# Designing a minibinder against a Knr4/Smi1-like protein

The target is a Knr4/Smi1-like domain-containing protein from Pseudomonadota, and the sequence shown may be just one domain of it. The binder is a 70-residue minibinder. All structures and binding outcomes here are computed, and none is measured.

Target sequence: MTAFTPPPLSDTLAWLLGRPVSAEDGPTEDELAAASHRLGCKVPPALHAYYAAVGRRADLMAGFQRFAPLQDLECLGDKLLFLEENQAVCWWATDAQQRVWQTTDLDAPDWHEEDLGLDAFLHTIAYYQMAQGGYPFCGMRACHGFSTQGGLAALLHAMQAQAVVDVAGLRIFTVGPQALVWYLHAEGELAEPGLFLSALDADRFEALCAQWDFDDLG

Starting binder: MYIQIFIPPNEDERKDGKITYPIVIIVKDKNGKITLVPVDIEVDDDGDNTPEELREILKEILKELLREFR

Folding the sequences together gives this model.
């Protein structure tokens, strides 16, 4: 599955929020320019766009993985460190060519290049931030509720799920306005604990749970 | 090779002064193969030290996984 040709990042962020990005969601261009000046380099375009759009929002900056606050962005050699894994066991950086790199050690980095370029990576992270921590309502259907993987595919089809992420064992689909279904898989096989639903709106969440048999995770 | 930690939302279990986290470790090896390694991690439910205890256990598990996956 390779349908990862995302829309403009600004469109993805607006969709996730359920409204256009507003001025109070991010720092000003002057604040972004000051950060570049302090760093001694330009923030690469896609990362600049992410911070400019939502850099003051706790959900998109730290709902799951933790973006460095703008004032704390730092370079390690030719790489700009910007993202910390939610348990602080690895970090991501970008470079002038907008490649994305991961290391498990900041003192002696052993950088490994991600498959996605920075823009696609930021799309993935934005969805993941909202799916995991940003959206207030979360539900689950446990693996034992599916007799075969054909049952999952039929459910996703019936829900009219639209794929937006398929990378690194993670799949995320939109299921109407500001609602996501998502799961981990190994080679297409749904992994424990099951299929998750995350949604912005309480009434829509309740309707989706009732219609598609998700348990409310509270 | 790289790693991500997945903690399923609201799936932790609290019992007898302990929290058990059903963690999934996502490993991508040098050939691009994704392996999911489920582990249950038990830590003390003491509020202040729980995140650091979890992090230390994860670091030890990751050291073992890195040896296995090169």
């Amino acid at each position: 599955m390779t349908a990862f040709t995302p829309p403009p990042l600004s469109d993805t962020l607006a969709w996730l929020l359920g409204r256009p990005v507003s001025a109070e969601d991010g720092p000003t261009e002057d604040e972004l320019a000051a950060a570049s000046h302090r760093l001694g380099c330009k923030v690469p375009p896609a990362l600049h766009a992410y911070y400019a759009a939502v850099g003051r929002r706790a959900d998109l900056m730290a709902g799951f993985q933790r973006f460095a606050p703008l004032q704390d962005l730092e370079c390690l050699g030719d790489k700009l460190l910007f993202l910390e894994e939610n348990q602080a066991v690895c970090w991501w950086a970008t470079d002038a060519q907008q490649r994305v790199w991961q290391t498990t050690d900041l003192d002696a980095p052993d950088w490994h290049e991600e498959d996605l370029g920075l823009d696609a990576f930021l799309h993935t992270i934005a969805y993941y931030q909202m799916a995991q921590g940003g959206y207030p309502f979360c539900g689950m259907r446990a693996c034992h509720g599916f007799s075969t993987q054909g049952g999952l595919a039929a459910l996703l089809h019936a829900m009219q799920a639209q794929a937006v992420v398929d990378v690194a064992g993670l799949r995320i689909f939109t299921v109407g306005p500001q609602a996501l279904v998502w799961y981990l898989h190994a080679e297409g096989e749904l992994a424990e604990p099951g299929l998750f639903l995350s949604a912005l709106d309480a009434d829509r969440f309740e309707a989706l749970c009732a219609q598609w048999d998700f348990d409310d995770l509270g | 090779m790289y790693i991500q930690i997945f903690i399923p939302p609201n799936e932790d279990e609290r019992k007898d002064g302990k929290i058990t986290y059903p963690i999934v470790i996502i490993v991508k090896d040098k050939n691009g193969k994704i392996t999911l390694v489920p582990v249950d991690i038990e830590v003390d439910d003491d509020g202040d030290n729980t995140p650091e205890e979890l992090r230390e256990i994860l670091k030890e598990i990751l050291k073992e996984l890195l040896r296995e996956f090169r």

The target's site combines a hydrophobic patch, including Trp182, Leu184, Pro193 and Phe196, with a loop running from Glu85 to Val89 and polar residues such as Gln102 and Asp115. The starting binder meets it with three strands, a loop and a helix. This design is the first lead, and each trial modifies the current lead and is compared with it.

## Trial 1: I26E and R55L

With I26E and R55L, the design scores far below the current lead. In the lead, binder Ile26 in strand 3 rests on target Leu184, and Arg55 in the binder's helix lies against target Ala88. The variant cannot be placed reliably. A charge beside leucine is plausibly costly, but either replacement could be responsible.

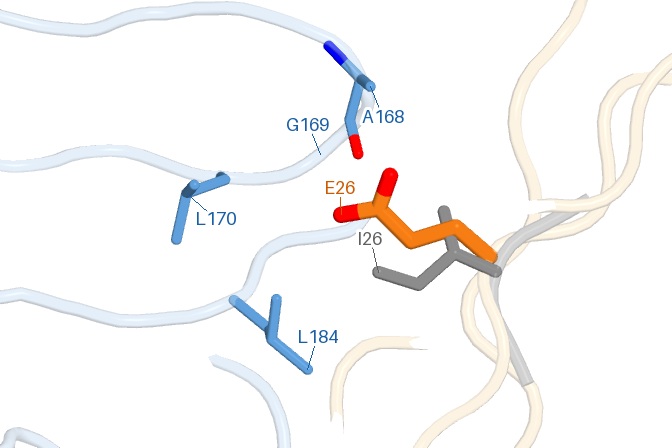
I26E, overlaid on the lead's pose near target Ala168, Leu170 and Leu184, with the old side chain gray, the new one orange and target residues blue. Dashes in these pictures mark polar contacts in a single prediction; some don't hold up in repeat predictions, and the text doesn't count them.

## Trial 2: N10I and I26V

The pair N10I and I26V is predicted to be harmless but brings no gain, so the lead stays. Binder loop residue Asn10 hydrogen-bonds to the backbone of target Leu217. Isoleucine gives up that bond and lies against target Met140, Pro193 and Leu217, while binder Val26 still reaches target Leu184. The added nonpolar contact may offset the lost hydrogen bonds, which include some along the binder's first strand.

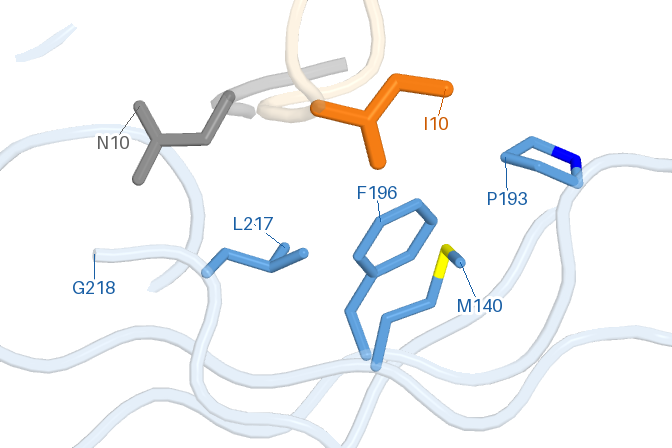
N10I beside target Met140, Pro193 and Leu217.

## Trial 3: I7S and R55Y

Together, I7S and R55Y are predicted to be very harmful. Binder Ile7 in strand 1 leans on target Gln87 and makes a backbone hydrogen bond to target Gln132. Serine offers less packing surface, and tyrosine may fit poorly by target Ala88, but with no dependable model of the complex these remain guesses.

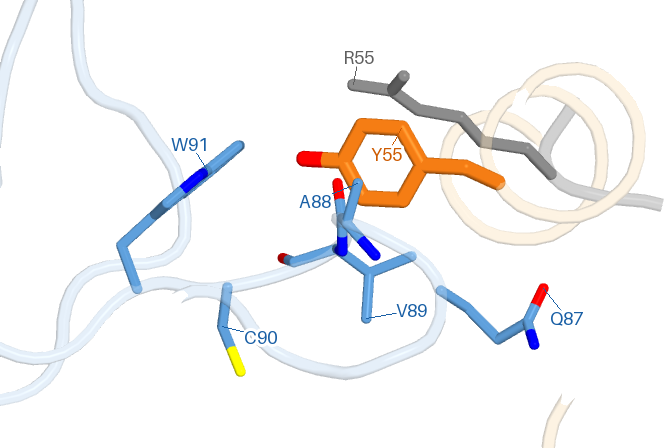
R55Y, overlaid on the lead's pose near target Gln87, Ala88 and Val89.

## Trial 4: L36V

L36V scores below the current lead. From strand 4, binder Leu36 covers target Leu184, His185 and Ala186, whereas valine meets target Ala186 and Ala191. Backbone hydrogen bonds from the binder's first strand also disappear. Both side chains are hydrophobic, so the shorter reach is the likely problem.

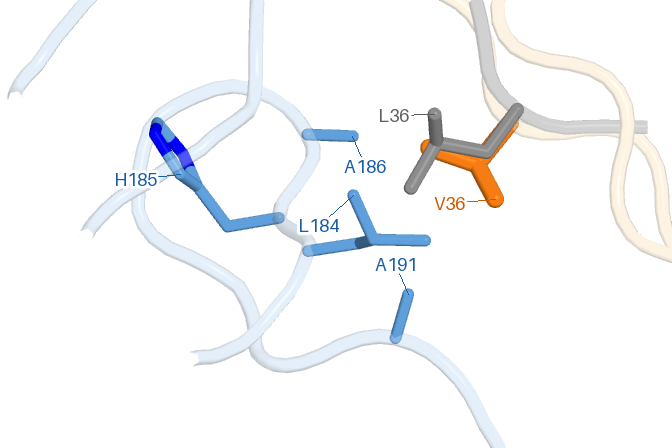
L36V with target Leu184, His185, Ala186 and Ala191.

## Trial 5: I5R and P9A

Combining I5R with P9A gives a design that scores far below the lead. Binder Ile5 in strand 1 lies along target Glu85, Gln87 and Val89, and binder loop residue Pro9 nestles against target Cys138, Trp182 and Phe196. The variant's placement is uncertain. Proline stiffens a loop and packs well on aromatic rings, so its loss may matter, as may the long, charged arginine.

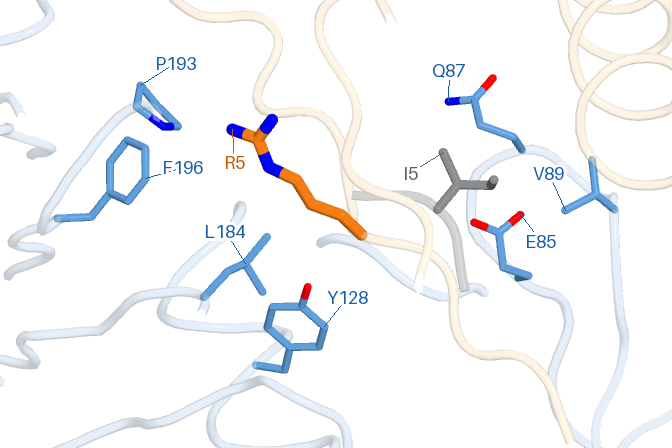
I5R, overlaid on the lead's pose near target Glu85, Gln87, Val89 and Tyr128.

## Trial 6: L54I and L62A

The helix replacements L54I and L62A are predicted to be harmful. Binder Leu54 only grazes target Gln87, while binder Leu62 sits against target Val89. Alanine probably cannot fill that space, although the variant has no trustworthy bound arrangement and neither change is tested alone.

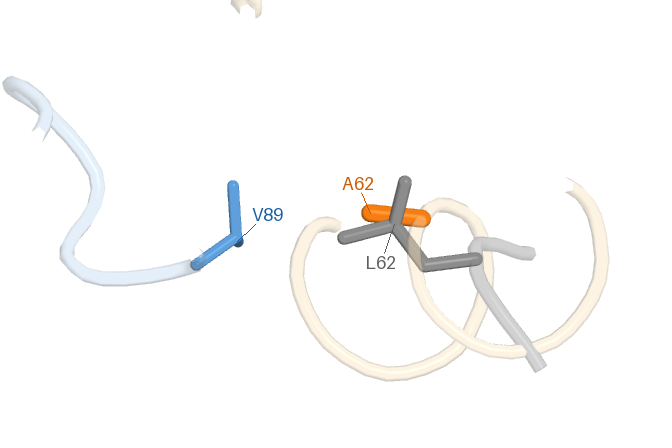
L62A next to target Val89.

## Trial 7: P8L and E11L

With P8L and E11L, the design scores above the current lead and takes its place. In the binder's loop, Leu8 keeps proline's contacts with target Pro193 and Phe196. Binder position 11 moves from target Met140 to target Pro193, Phe196 and Leu217.

Leucine plausibly suits this nonpolar surface better than glutamate, whose charge prefers water, but the gain belongs to the pair. Elsewhere, binder Phe6 exchanges target Trp182 for Tyr128 and Leu170, and binder Ile5 loses its backbone hydrogen bonds to the target.

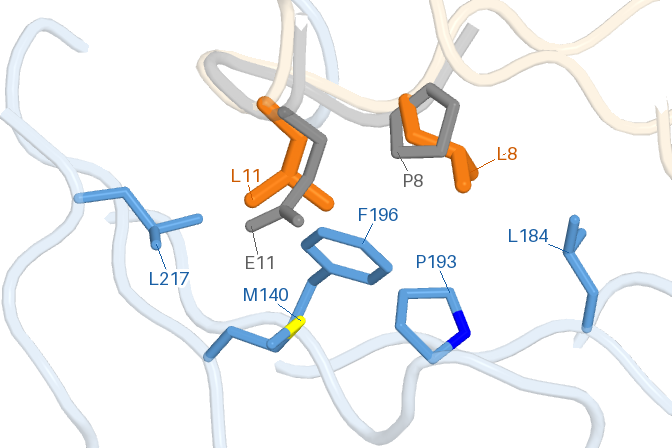
P8L and E11L among target Met140, Pro193, Phe196 and Leu217.

## Trial 8: R55E

R55E is predicted to be harmful. In the current lead, binder Arg55 lies against target Gln87 and Ala88 and hydrogen-bonds to the backbone of that glutamine. Glutamate hardly reaches either residue. It is shorter and cannot donate a hydrogen bond to a backbone carbonyl, which probably explains the decline.

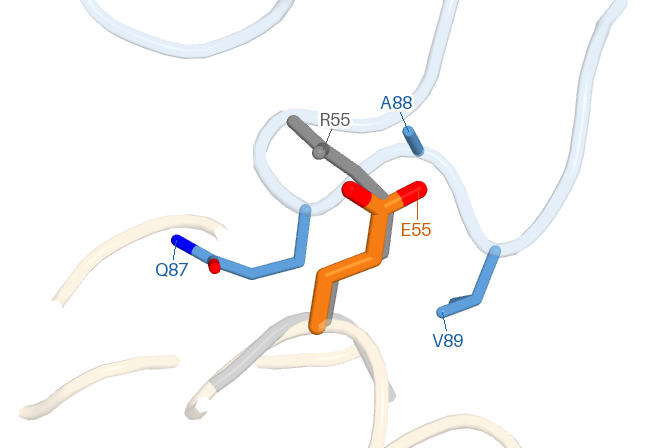
R55E beside target Gln87, Ala88 and Val89.

## Trial 9: I5Y and L11R

The variant carrying I5Y and L11R scores far below the lead. Binder Ile5 contacts target Glu85 and Val89, but tyrosine merely brushes target Gln65 and Tyr128. Binder Arg11 meets target Met140 and Pro193, giving up leucine's contacts with target Phe196 and Leu217. An oversized ring and a charge on the hydrophobic patch could both contribute.

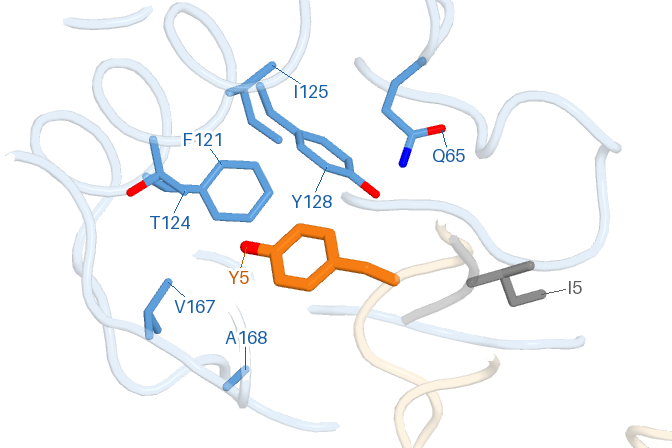
I5Y with target Gln65, Tyr128 and nearby residues.

## Trial 10: I34N

I34N is predicted to be helpful and is carried forward. At this position in binder strand 4, both isoleucine and asparagine touch target Ala168, so the local contacts do not explain the gain. At the binder's C-terminus, Arg70 acquires a salt bridge with target Asp110 and a hydrogen bond to target His112, perhaps reflecting a small shift in how the binder sits.

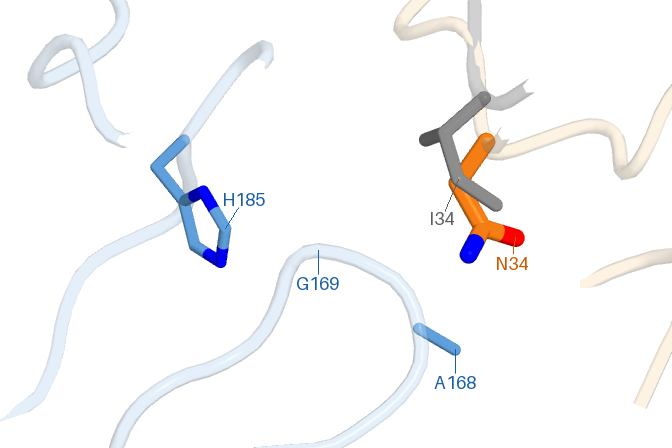
I34N near target Ala168, Gly169 and His185.

## Trial 11: L8A and R70K

Making both L8A and R70K is predicted to be very harmful. Binder Ala8 scarcely reaches target Pro193 and Phe196, which leucine covers. Binder Lys70 retains a positive charge but not arginine's interactions with target Asp110 and His112. Contact thins at both sites, and the share due to each is unclear.

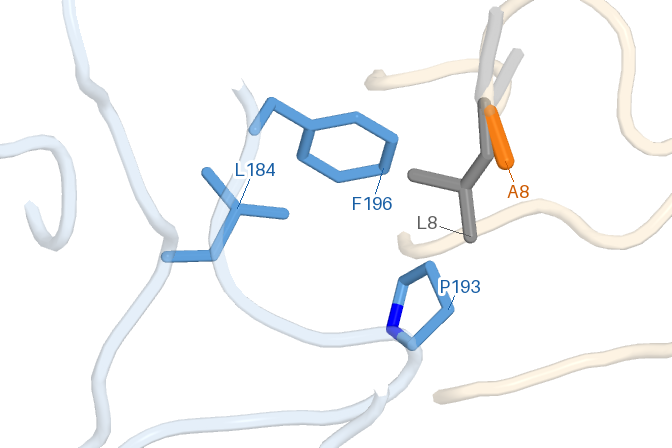
L8A facing target Leu184, Pro193 and Phe196.

## Trial 12: I3M and L36F

I3M with L36F scores below the current lead. In strand 1, binder Met3 keeps the backbone hydrogen bond to target Gln102 and adds contact with target Thr104. Binder Phe36 keeps leucine's partners and adds target Ala191. However, binder Asn10 and Arg70 lose hydrogen bonds, and binder Leu66 leaves target Thr104. The new side chains may gain local contact at the expense of the overall fit.

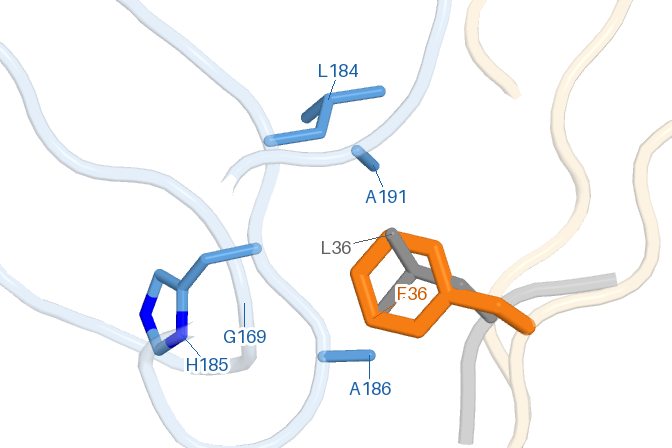
L36F against target Leu184, His185, Ala186 and Ala191.

## Trial 13: K28Y

On its own, K28Y scores far below the lead. Binder Lys28 in strand 3 forms a salt bridge with target Asp115. Tyrosine instead lies on target Ala168 and hydrogen-bonds to its backbone, while binder Asn10 and Arg70 lose hydrogen bonds. The new contacts apparently cannot make up for the charge pair and the other losses.

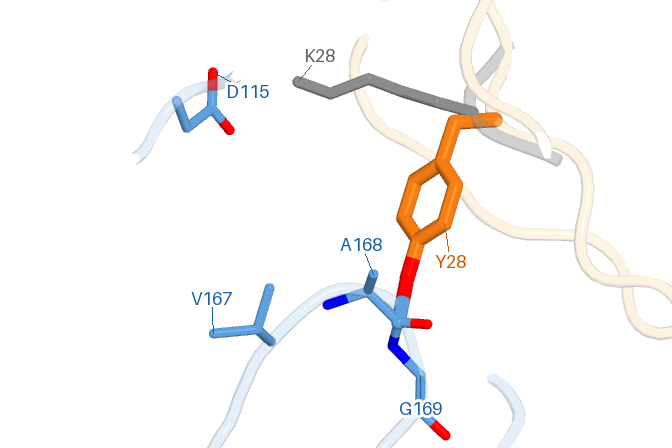
K28Y with target Asp115, Val167 and Ala168.

## Trial 14: L8S

The replacement L8S is predicted to be harmful. Small, polar serine makes only glancing contact with target Pro193 and Phe196, and binder Arg70 loses its hydrogen bond to target His112. This trial isolates binder position 8 and suggests that nonpolar bulk is useful there.

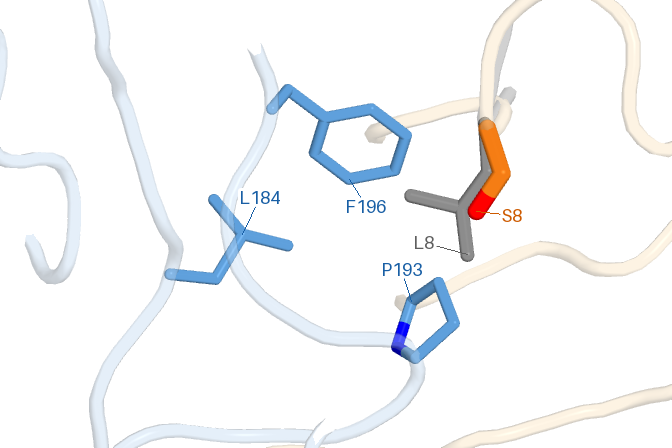
L8S opposite target Leu184, Pro193 and Phe196.

## Trial 15: I5V and L66E

Together, I5V and L66E are predicted to be helpful, and both enter the current lead. Binder Ile5 rests on target Glu85, whereas valine only skims target Glu85 and Val89. In the binder's helix, Leu66 touches target Thr104, while Glu66 sits near the like charge of target Asp110.

Neither local change explains the gain, and binder Arg70 also loses its salt bridge and hydrogen bond. The benefit may arise elsewhere: binder Tyr2 gains contact with target Gln102 and a hydrogen bond to target Glu114, and binder Val24 reaches target Ala191.

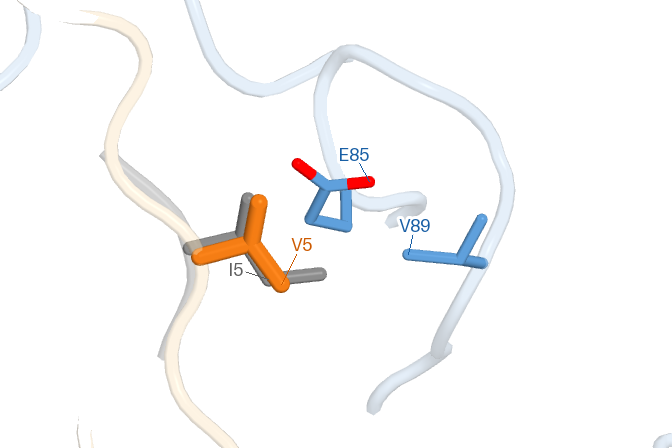
I5V beside target Glu85 and Val89.

## Trial 16: I3L and L8V

A design with I3L and L8V scores below the lead. Binder Leu3 preserves the backbone hydrogen bond to target Gln102, and binder Val8 touches target Pro193 as well as Phe196. Yet binder Leu11 loses target Leu217, and binder Leu36 loses target Glu189. Valine branches close to the backbone and might reshape the loop, though I3L could also be responsible.

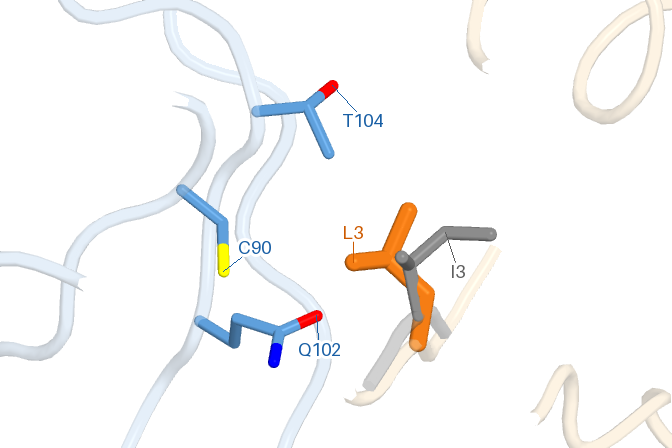
I3L near target Cys90, Gln102 and Thr104.

## Trial 17: P38N and E68K

P38N and E68K are jointly predicted to be harmful. Neither binder Pro38 in strand 4 nor binder Glu68 in the helix holds a lasting contact with the target. The new asparagine just brushes target Glu192, and the lysine finds no steady partner. Binder Leu58 loses contact with target Val89, so the effect may be indirect.

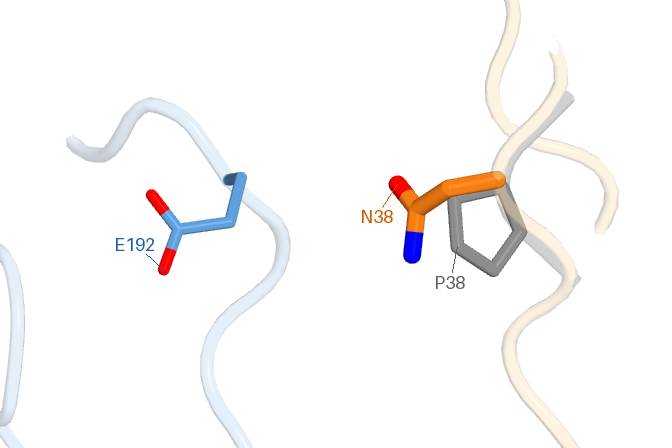
P38N next to target Glu192.

## What the predictions favor

The best design comes from trial 15 and carries I5V, P8L, E11L, I34N and L66E. It scores far above the starting binder, and its interface is modelled with confidence.

Final binder: MYIQVFILPNLDERKDGKITYPIVIIVKDKNGKNTLVPVDIEVDDDGDNTPEELREILKEILKELEREFR

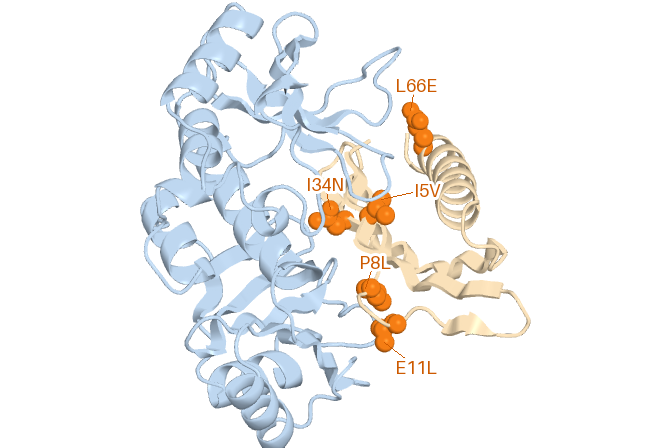
The final complex, with the target pale blue, the binder pale orange and side chains that differ from the start as orange spheres.

The predictions favor nonpolar cover for the target's hydrophobic patch. Binder Leu8, Pro9 and Leu11 gather around target Phe196, while binder Phe6, Val24 and Ile26 meet target Leu184. Leucine is the preferred residue among those tried at binder position 36, and binder Leu58 and Leu62 cover target Val89.

Around this core, they favor specific polar partners: binder Lys28 for target Asp115, and binder Arg55 for the backbone of target Gln87. Binder Ile3 and Ile7 supply backbone hydrogen bonds, and asparagine is preferred to isoleucine at binder position 34. Binder Val5 and Glu66 are supported only as a pair.

Single replacements argue against serine at binder position 8, valine at 36, tyrosine at 28 and glutamate at 55. Paired replacements add more tentative warnings against bulky side chains at binder position 5, charges at 11 or 26, and smaller side chains at 7, 9 or 62.